# Variants of an antibody Fv against an SRPBCC family protein

The starting design is an antibody Fv that sits on an SRPBCC family protein through its three heavy-chain CDR loops, covering part of a helix, several strands and nearby loops.

Target sequence: MRKYIILAVMTLSCLTNSFAQSQQETLRLFLPSEYNWKLGSDQESGKNRMMELIPKNETLNNWSIIVTTVSMKGVKNMKLDPIMNAIFEKTKSRTPQSKLRIIERKDSGTNPWIIFKIEPGLNVKNPESQLYYIFQGNQNLYNNFVAVKKDMLGPLLVEKWTKAFKASKLVYK

Starting design: VH: QVQLVQSGAEVKKPGASVKVSCKAFGYTLLFDEIHWVRQAPGQGLEWVGWILEFFDFWRYAQKFQGRVTMTRDTSISTAYMELSRLRSDDTAVYYCARAERRGRRYFDSWGQGTMVTVSS VL: DIQMTQSPSSVSASVGDRVTIACQASQYIGNSLNWYQQRPGKAPQLLIYAGSKLHSGVPSRFSGSGSGTDFTLTINSLQPEDFATYYCQQYYSNPFTFGGGTKLEIK

Computed backbone of the complex, before any changes:
């Protein structure tokens, strides 16, 4: 199957206060363009920022697919497995049949990362499956994930989004 | 299915602070929001803010910026709302309410309310 | 902030009556509107979500209609337990504001 992957360059840097401090790190994600993304929310609390992206014809109250980006400013040298395990334990407390599978990881260097999925299992009411990309930047920690309202992620979706997440780049302003 | 139980009534003097707790029983989600809504005697409902259960995010109504702090302890499924520099017009019943951020954002579970009385 | 205006502020009615309560948003909110019932001394309870959908367990005599800026809660054939205060609430954008309430009293 031939797919036209039009990489939408989406800058996760805050457009407000673009004239603020120099050398502010952001992670630029390249999302598959087929969903026609719009910003559904942009929240800042303390040193953390969360953005939620949904297809332009959908809402945060009624979506088929959602991308969540969380940046934690000043968090460095974090071990990623405890973060993955905390996410999984919270998910399992609601949905005990949930399964975690690591897709790919890089543990070496100054910017380690991990990609993993969590799927809820069969016969769950209102199922949701998620693919995570946790990335340690030079200044910040980034927790990014895509979720769909299905009991599994298809293998083509996992392949596409793994490639997209790995194409992300640190950007400094 | 989620039950919310709040701490008991408080009587405070002007200038003091109050911290109300809201403990959740039952299942919680990664993106459960705990909202705080107050109701002065004989008045309507007023939204104070929300805090996200698992991730450390919050939003406060502009009226309360600088005076309200919302926190949580996920290990005991408890959210807190602290209101400082209390005034007599902060006298109200304070409710916590739960909403799913990624679903219908309606308040499907409410705590029983905590009366906070501010009197000199 | 999105202002929510309810009317009337109070209404007197008898058991068996049909009552209509209006709620108007100061800007477009699609169908992002909830209705709550609050009995005296109790926390509010959800009746209607997404403008028109009944919450689980709510009697069919309650109905919601409208979209955009104008919304209506209708109660057909009032029962004694329906005498309470009703609030609309938008969830289109923060802050999630409430209407001023409508007190429904027995005539």
């Amino acid at each position: 199957m031939r797919k036209y992957i039009i990489l939408a360059v989406m800058t996760l840097s805050c457009l407000t206060n673009s004239f603020a401090q120099s050398q502010q790190e952001t992670l630029r994600l390249f999302l598959p363009s087929e969903y026609n993304w719009k910003l559904g929310s942009d929240q800042e609390s303390g040193k953390n920022r969360m953005m939620e992206l949904i297809p332009k014809n959908e809402t945060l109250n009624n979506w088929s697919i959602i991308v969540t980006t969380v940046s934690m400013k000043g968090v460095k040298n974090m071990k990623l497995d405890p973060i993955m395990n905390a996410i999984f334990e919270k998910t399992k407390s609601r949905t005990p049949q949930s399964k975690l599978r690591i897709i790919e990881r890089k543990d070496s260097g100054t910017n380690p990362w991990i990609i993993f999925k969590i799927e809820p299992g069969l016969n769950v009411k209102n199922p949701e499956s998620q693919l995570y990309y946790i990335f340690q930047g030079n200044q910040n920690l980034y927790n990014n994930f895509v979720a769909v309202k299905k009991d599994m992620l298809g293998p083509l979706l996992v392949e596409k989004w793994t490639k997209a997440f790995k194409a992300s780049k640190l950007v400094y302003k | 299915q989620v039950q919310l139980v709040q701490s008991g009534a408080e009587v405070k003097k002007p200038g003091a602070s109050v911290k109300v707790s809201c403990k959740a029983f039952g299942y919680t989600l990664l993106f459960d929001e705990i909202h705080w809504v107050r109701q002065a005697p004989g008045q309507g409902l007023e939204w104070v803010g929300w805090i996200l259960e698992f991730f450390d995010f919050w939003r406060y109504a502009q009226k309360f910026q600088g005076r309200v702090t919302m926190t949580r302890d996920t290990s005991i499924s408890t959210a807190y709302m602290e209101l400082s520099r209390l005034r007599s017009d902060d006298t109200a019943v304070y409710y916590c309410a739960r909403a799913e951020r990624r679903g219908r954002r309606y308040f499907d579970s409410w705590g029983q309310g905590t009366m906070v009385t501010v009197s000199s | 902030d999105i202002q929510m205006t309810q009317s009337p502020s109070s209404v007197s009615a008898s058991v068996g009556d049909r009552v209509t309560i209006a709620c108007q948003a100061s800007q477009y909110i699609g169908n992002s509107l909830n209705w709550y019932q609050q009995r005296p001394g109790k926390a509010p309870q959800l009746l209607i979500y997404a403008g028109s959908k009944l919450h689980s367990g709510v009697p069919s005599r309650f109905s919601g209609s409208g979209s955009g800026t104008d919304f209506t809660l209708t109660i057909n054939s009032l029962q004694p337990e329906d005498f309470a205060t009703y609030y609309c609430q938008q969830y289109y954008s923060n802050p999630f504001t409430f209407g001023g309430g409508t007190k429904l009293e027995i005539k």

All structures and binding outcomes here are predictions of a computational model, not experimental observations. Binder residues carry the prefix H: (heavy) or L: (light), target residues carry none, and numbering is sequential along each chain.

On the helix, H:Y27 and H:L29 lie against R94, H:L30 and H:F54 against K90, and H:E53 and H:E100 form salt bridges with K90 and R94, respectively. On the strands, H:F31 and H:F55 meet F145, while H:L52 and H:F57 cover M50. From CDR-H3, H:R101 and H:R102 both pair with E52. This design is the current lead until a variant outranks it.

## 1. H:R104H

H:R104H ranks far better than the starting design and becomes the current lead. This CDR-H3 position only grazes N61, with either side chain. Histidine is shorter than arginine and mostly neutral, but the contacts do not explain so large a gain.

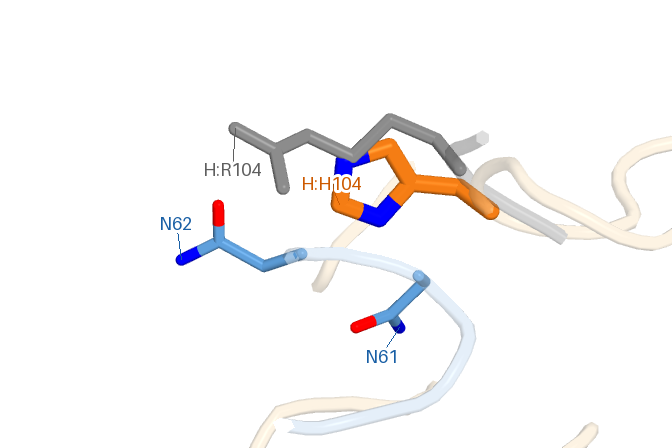
H:R104H is shown with N61 and N62, with the old side chain gray, the new one orange and target residues blue. The close-ups each come from a single predicted structure, whose polar contacts are dashed; the text counts only contacts that most of the models share.

## 2. H:G103Y

H:G103Y is predicted to be harmless, ranking about level with the current lead, and is not kept. Glycine lightly brushes the loop residues L60 and N61. Tyrosine brushes only N61, while the neighbouring H:H104 settles against that residue. The ring seems to find room at this edge of the site, but little to grip.

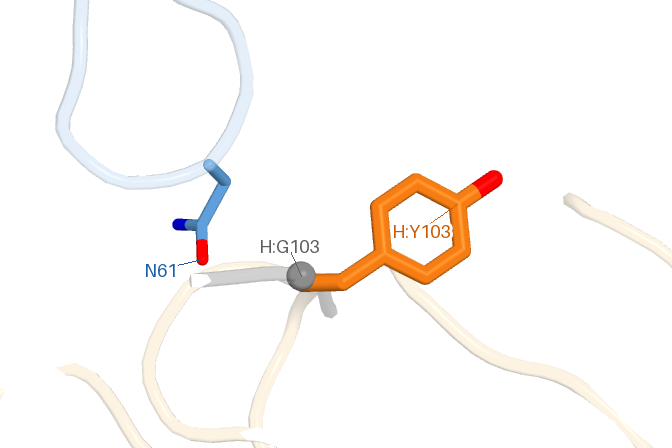
H:G103Y is shown beside target N61.

## 3. H:T28K/H:W58H/H:R102I

With H:T28K/H:W58H/H:R102I, the modelled interface deteriorates sharply, and the current lead stands. In the lead, H:T28 hydrogen-bonds to K90, and the H:W58 backbone to Q43 and S45. H:R102 pairs with E52, rests on I66 and hydrogen-bonds to T68. The variant cannot be placed reliably on the target. Lysine near K90 could be repelled, and isoleucine cannot form a salt bridge, but no single change can be blamed.

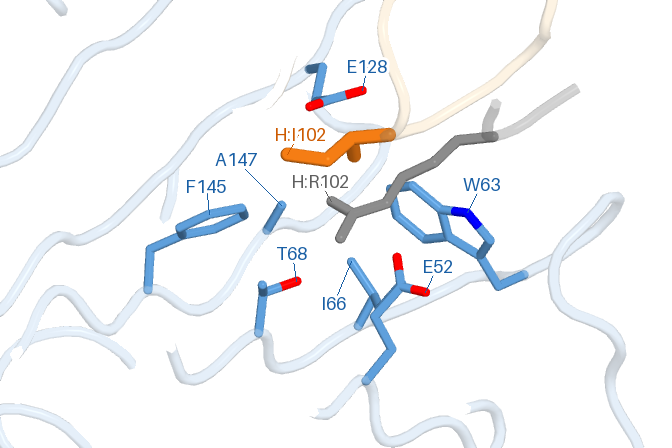
H:R102I is shown among target residues including E52, W63, I66 and T68.

## 4. H:F57S

H:F57S is predicted to impair binding severely and is dropped. This CDR-H2 phenylalanine spreads across the strands, touching Q43, S45, N48, R49, M50 and V70. With serine, the model finds no dependable binding arrangement. A small polar side chain probably leaves the nonpolar surface of M50 and V70 poorly covered.

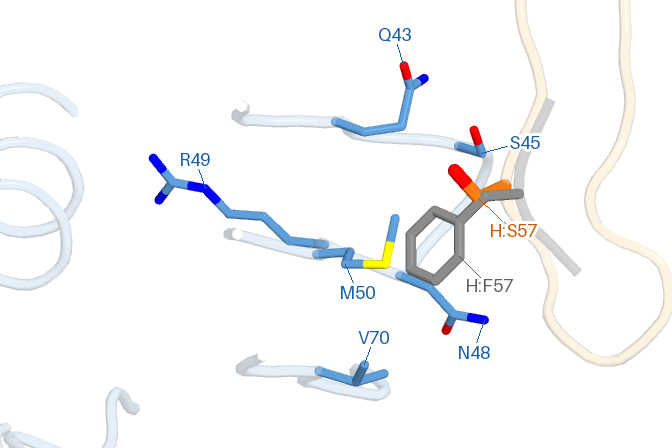
H:F57S is laid onto the earlier design's pose, beside target Q43, S45, N48, R49, M50 and V70.

## 5. H:F55V

H:F55V ranks far worse, leaving the current lead in place. The phenylalanine, in CDR-H2, rests against F145, whereas the valine variant has no trustworthy position on the target. Valine is still hydrophobic, so the likely loss is the reach and broad face of the aromatic ring.

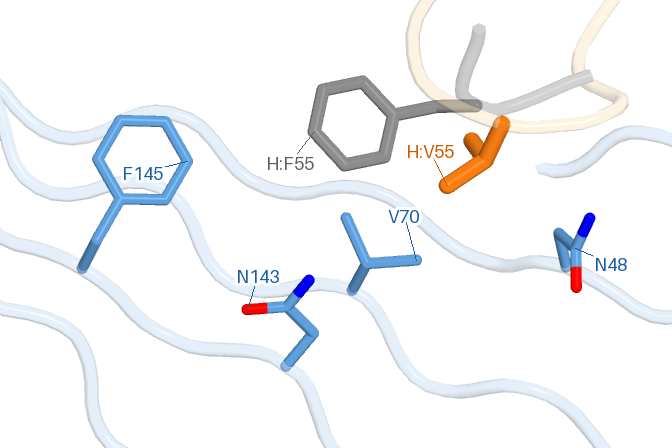
H:F55V is shown with target N48, V70, N143 and F145.

## 6. H:F31H

H:F31H is predicted to be harmful and is not carried forward. In CDR-H1, phenylalanine contacts both T68 and F145. Histidine retains F145 but loses T68, and a closer contact between H:H104 and N61 does not compensate. The smaller, more polar ring appears to suit this patch less well.

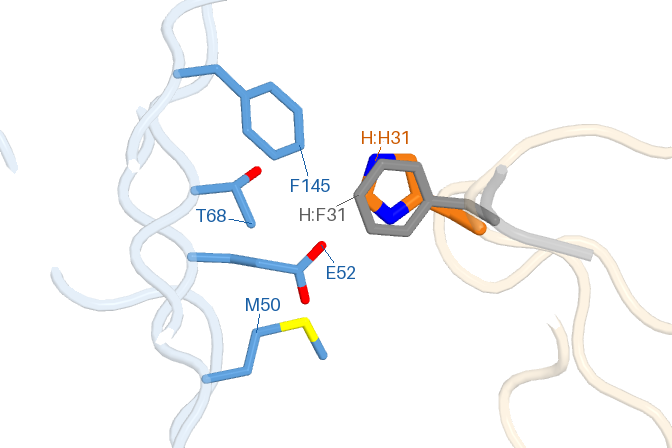
H:F31H is shown with target M50, E52, T68 and F145.

## 7. H:L30F

The variant H:L30F ranks worse, so leucine stays. This CDR-H1 leucine lies against K90 on the helix, and phenylalanine keeps that contact while adding I87. The contacts alone do not account for the decline, though the rigid ring may fit awkwardly. Touching more of the target need not improve a design.

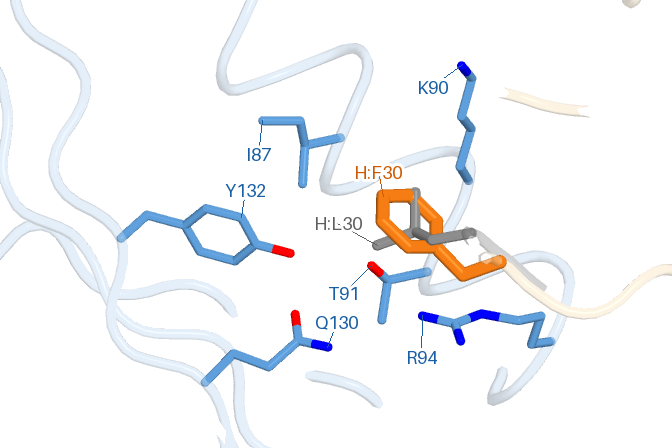
H:L30F is shown among target residues including I87, K90, T91 and R94.

## 8. H:F55W

H:F55W is predicted to improve binding and joins H:R104H in the current lead. Where phenylalanine meets only F145, tryptophan also reaches V70, M72, I87 and N143, spanning the strands and the helix. The larger ring system probably fills a mostly hydrophobic recess more completely. This fits the order at this position, with valine below phenylalanine and tryptophan above it.

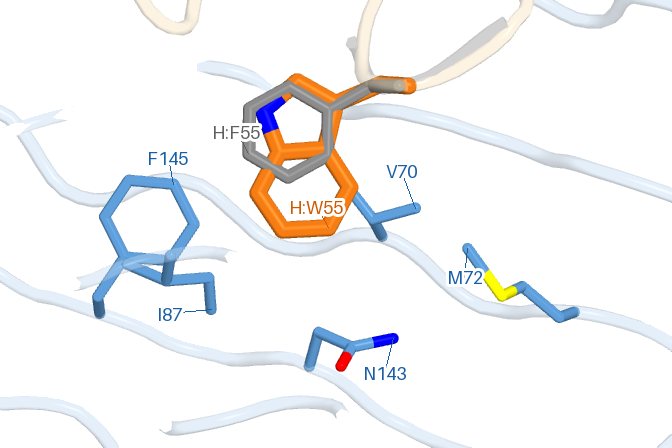
H:F55W is shown with target V70, M72, I87, N143 and F145.

## 9. H:F57I

H:F57I leaves the ranking essentially unchanged and is not adopted. Isoleucine keeps the contacts with Q43, N48, R49 and M50 but gives up S45 and V70. Nearby, the H:W55 backbone gains a hydrogen bond to N48, and the H:W58 backbone loses one to Q43. Set beside the serine result, this suggests that the position needs hydrophobic bulk but not necessarily a ring.

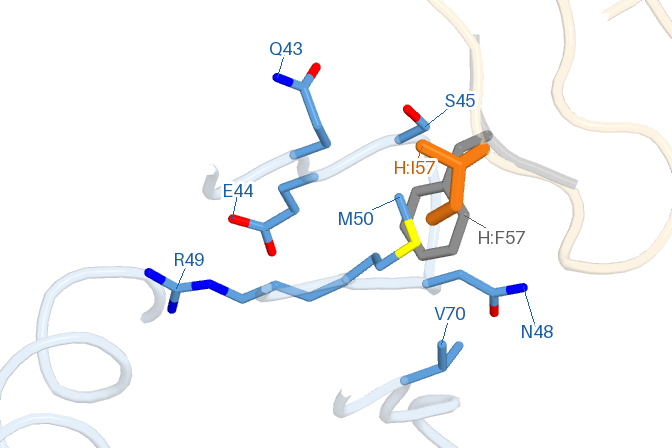
H:F57I is shown among target residues including Q43, N48, R49, M50 and V70.

## 10. H:R101F

The H:R101F variant is predicted to bind far worse and is discarded. The CDR-H3 arginine lies along M50 and E52 and forms a salt bridge with the latter. With phenylalanine, the binder's placement becomes uncertain. A ring could plausibly cover methionine, but it offers the glutamate no positive charge, which probably accounts for the loss.

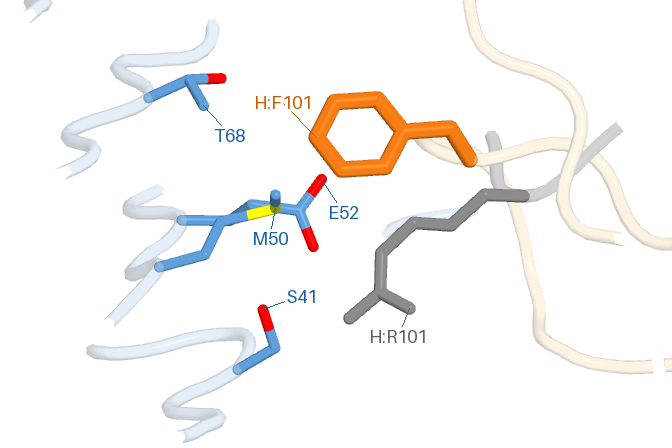
H:R101F is shown with target S41, M50, E52 and T68.

## 11. H:F54L/H:F57V/H:G103A

H:F54L/H:F57V/H:G103A ranks far below the current lead and is not kept. H:F54 covers A86, I87 and K90 on the helix, whereas leucine only skims I87. H:V57 retains just Q43 and M50 from the phenylalanine's broad footprint, and H:A103 stays marginal, like the glycine. The backbones of H:W55 and H:D56 gain hydrogen bonds to N48, and H:R59 leans on Q43. These gains seem insufficient to offset the thinner hydrophobic contact, although the changes are not tested separately.

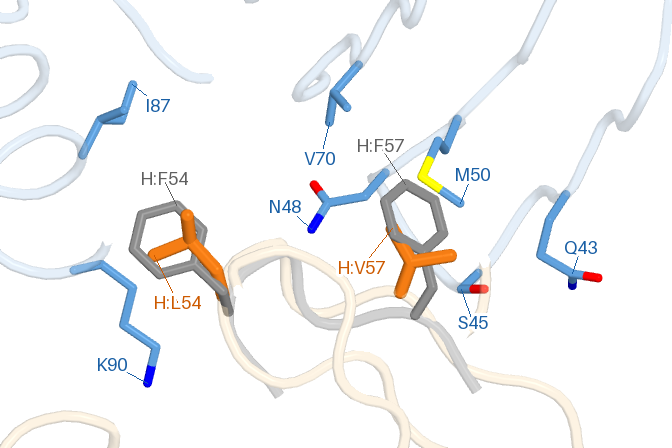
H:F57V and H:F54L are shown among target residues including Q43, M50, V70, I87 and K90.

## 12. H:F31I/H:F54L/H:R101S

H:F31I/H:F54L/H:R101S is predicted to be very harmful, and the current lead is retained. The changes remove the ring on T68 and F145, the ring on the helix, and a salt bridge to E52. No reliable complex emerges, so the new contacts are unknown. Losing H:R101 may be enough, as variant 10 suggests, but either of the other changes could contribute.

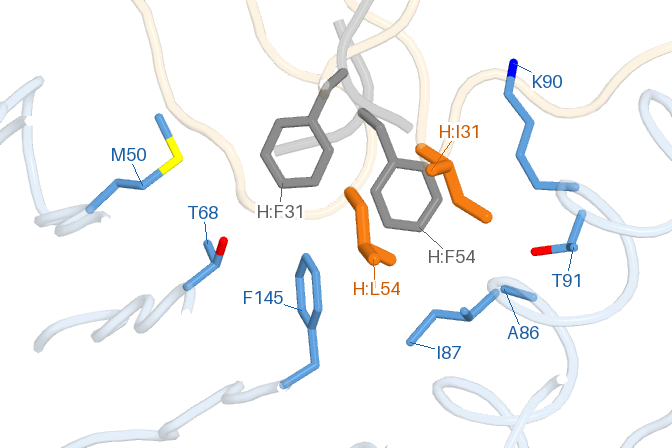
H:F54L and H:F31I are shown among target residues including T68, A86, I87, K90 and F145.

## 13. H:Y27K/H:L29S/L:S32N

With H:Y27K/H:L29S/L:S32N, the modelled interface improves, and all three changes enter the current lead. H:Y27 lies against S93 and R94, while lysine keeps only R94. H:L29 also rests on R94, while serine merely brushes it and K90. Between them, H:T28 gains a hydrogen bond to S93. In CDR-L1, L:N32 makes slight contact with N61, where serine has no lasting contact.

Replacing two hydrophobic residues with polar ones may let CDR-H1 sit more favorably along the polar face of the helix. The gain cannot be assigned to any one change.

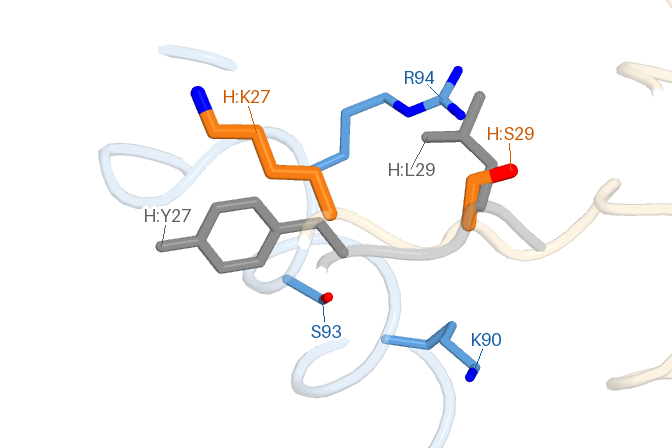
H:Y27K and H:L29S are shown with target K90, S93 and R94.

## 14. H:F54D/H:W55D/H:G103H

H:F54D/H:W55D/H:G103H is predicted to impair binding greatly and is rejected. In the current lead, the adjacent rings of H:F54 and H:W55 cover a surface running from A86 and I87 to V70, M72 and F145, while H:G103 hardly meets N61. The model cannot settle on a placement for the variant. The aspartates are the likelier cause, since burying short, charged side chains against nonpolar surface is costly, but an effect of the histidine is not excluded.

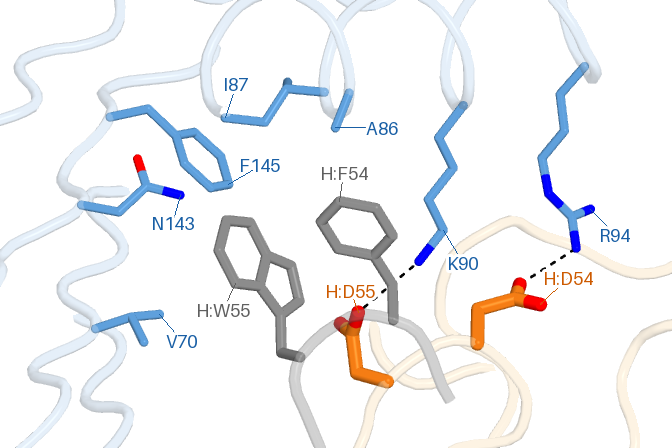
H:W55D and H:F54D are shown among target residues including V70, A86, I87, K90 and F145.

## 15. H:F31I/H:W58L/H:R59H

H:F31I/H:W58L/H:R59H ranks far worse and is set aside. H:I31 loses the hold that phenylalanine has on T68 and F145. H:L58 keeps the backbone hydrogen bond to S45, but loses the one to Q43 and no longer covers S45 and G46. H:H59 lacks the arginine's hydrogen bond to Q43.

The losses extend to unchanged residues, as H:W55 parts from I87 and F145, and H:F57 from Q43. Together, the changes appear to loosen the seating of CDR-H2 as a whole.

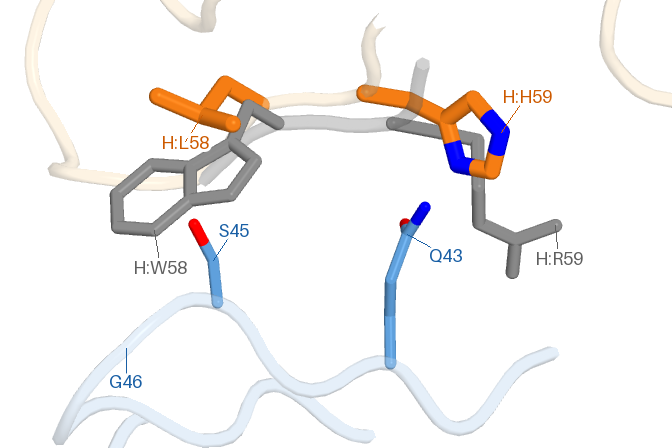
H:W58L and H:R59H are shown with target Q43, S45 and G46.

## 16. H:G26S

H:G26S is predicted to bind about as well as the current lead, which stays as it is. The glycine backbone hydrogen-bonds to S93, whereas serine only grazes that residue. H:K27 gains a backbone-to-backbone hydrogen bond with S93 but leaves R94, and H:S77 gains a hydrogen bond to K90. These exchanges along the helix appear to cancel out.

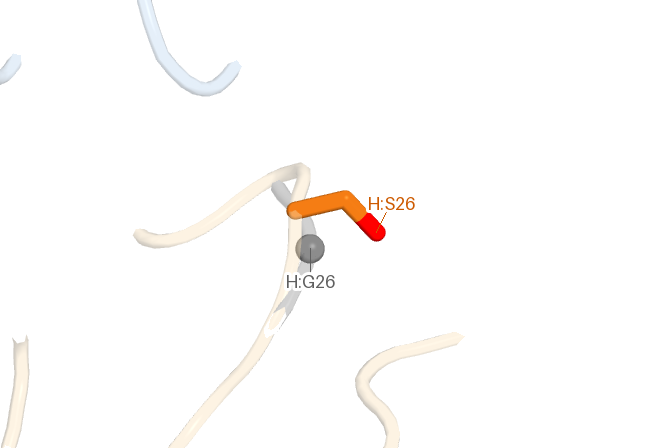
H:G26S is shown with no target residue close enough to be drawn.

## 17. H:F57D

H:F57D makes the modelled interface deteriorate severely and is not kept. Phenylalanine covers the strand surface around Q43, M50 and V70, and with aspartate the binder has no well-defined placement. As with serine, a short polar side chain seems unable to supply the hydrophobic cover that phenylalanine or isoleucine provides, and burying a charge would add to the cost.

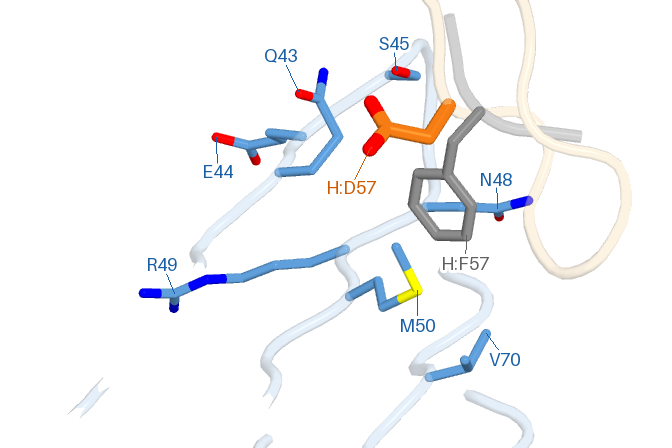
H:F57D is laid onto the earlier design's pose, among target residues including Q43, S45, R49, M50 and V70.

## The best design and what the target favors

The best design is variant 13, which carries H:Y27K/H:L29S/H:F55W/H:R104H/L:S32N. It ranks far better than the start, and its interface is predicted with confidence. In this complex, H:H104 hydrogen-bonds to N61.

Final design: VH: QVQLVQSGAEVKKPGASVKVSCKAFGKTSLFDEIHWVRQAPGQGLEWVGWILEFWDFWRYAQKFQGRVTMTRDTSISTAYMELSRLRSDDTAVYYCARAERRGHRYFDSWGQGTMVTVSS VL: DIQMTQSPSSVSASVGDRVTIACQASQYIGNNLNWYQQRPGKAPQLLIYAGSKLHSGVPSRFSGSGSGTDFTLTINSLQPEDFATYYCQQYYSNPFTFGGGTKLEIK

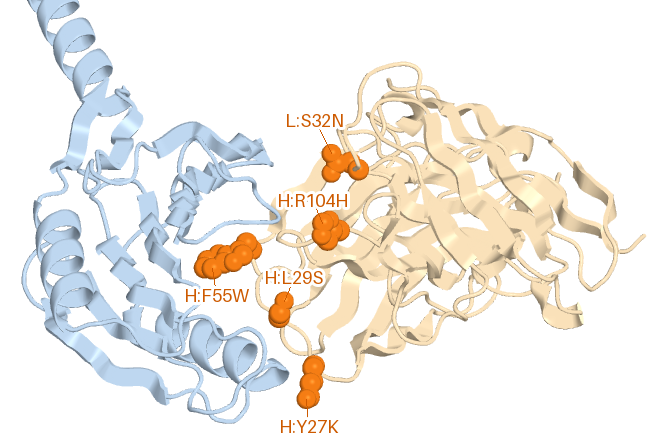
The whole final complex is shown with the target pale blue, the binder pale orange and the side chains that differ from the start as orange spheres.

The predictions favor a large hydrophobic centre spanning the target's strands and helix. Tryptophan is the best residue tried at H:55, where it reaches V70, M72, I87 and F145. Phenylalanine is preferred to histidine at H:31, and either phenylalanine or isoleucine serves at H:57, over M50. H:F54 on the helix also looks worth keeping, though the evidence comes only from combined changes.

Around this centre, the predictions favor complementary polar groups, most clearly H:R101 against E52. H:R102 at the same glutamate, and H:W58 and H:R59 along Q43 and S45, are supported only by combined changes, while the salt bridges of H:E53 and H:E100 to K90 and R94 remain untested. The rim is more permissive: H:26 accepts serine, H:103 accepts tyrosine, polar residues are accommodated at H:27 and H:29, and histidine is strongly preferred to arginine at H:104.

The predictions argue against small or acidic side chains in the hydrophobic centre, against removing the positive charge facing E52, and against adding bulk indiscriminately, since leucine outranks phenylalanine at H:30.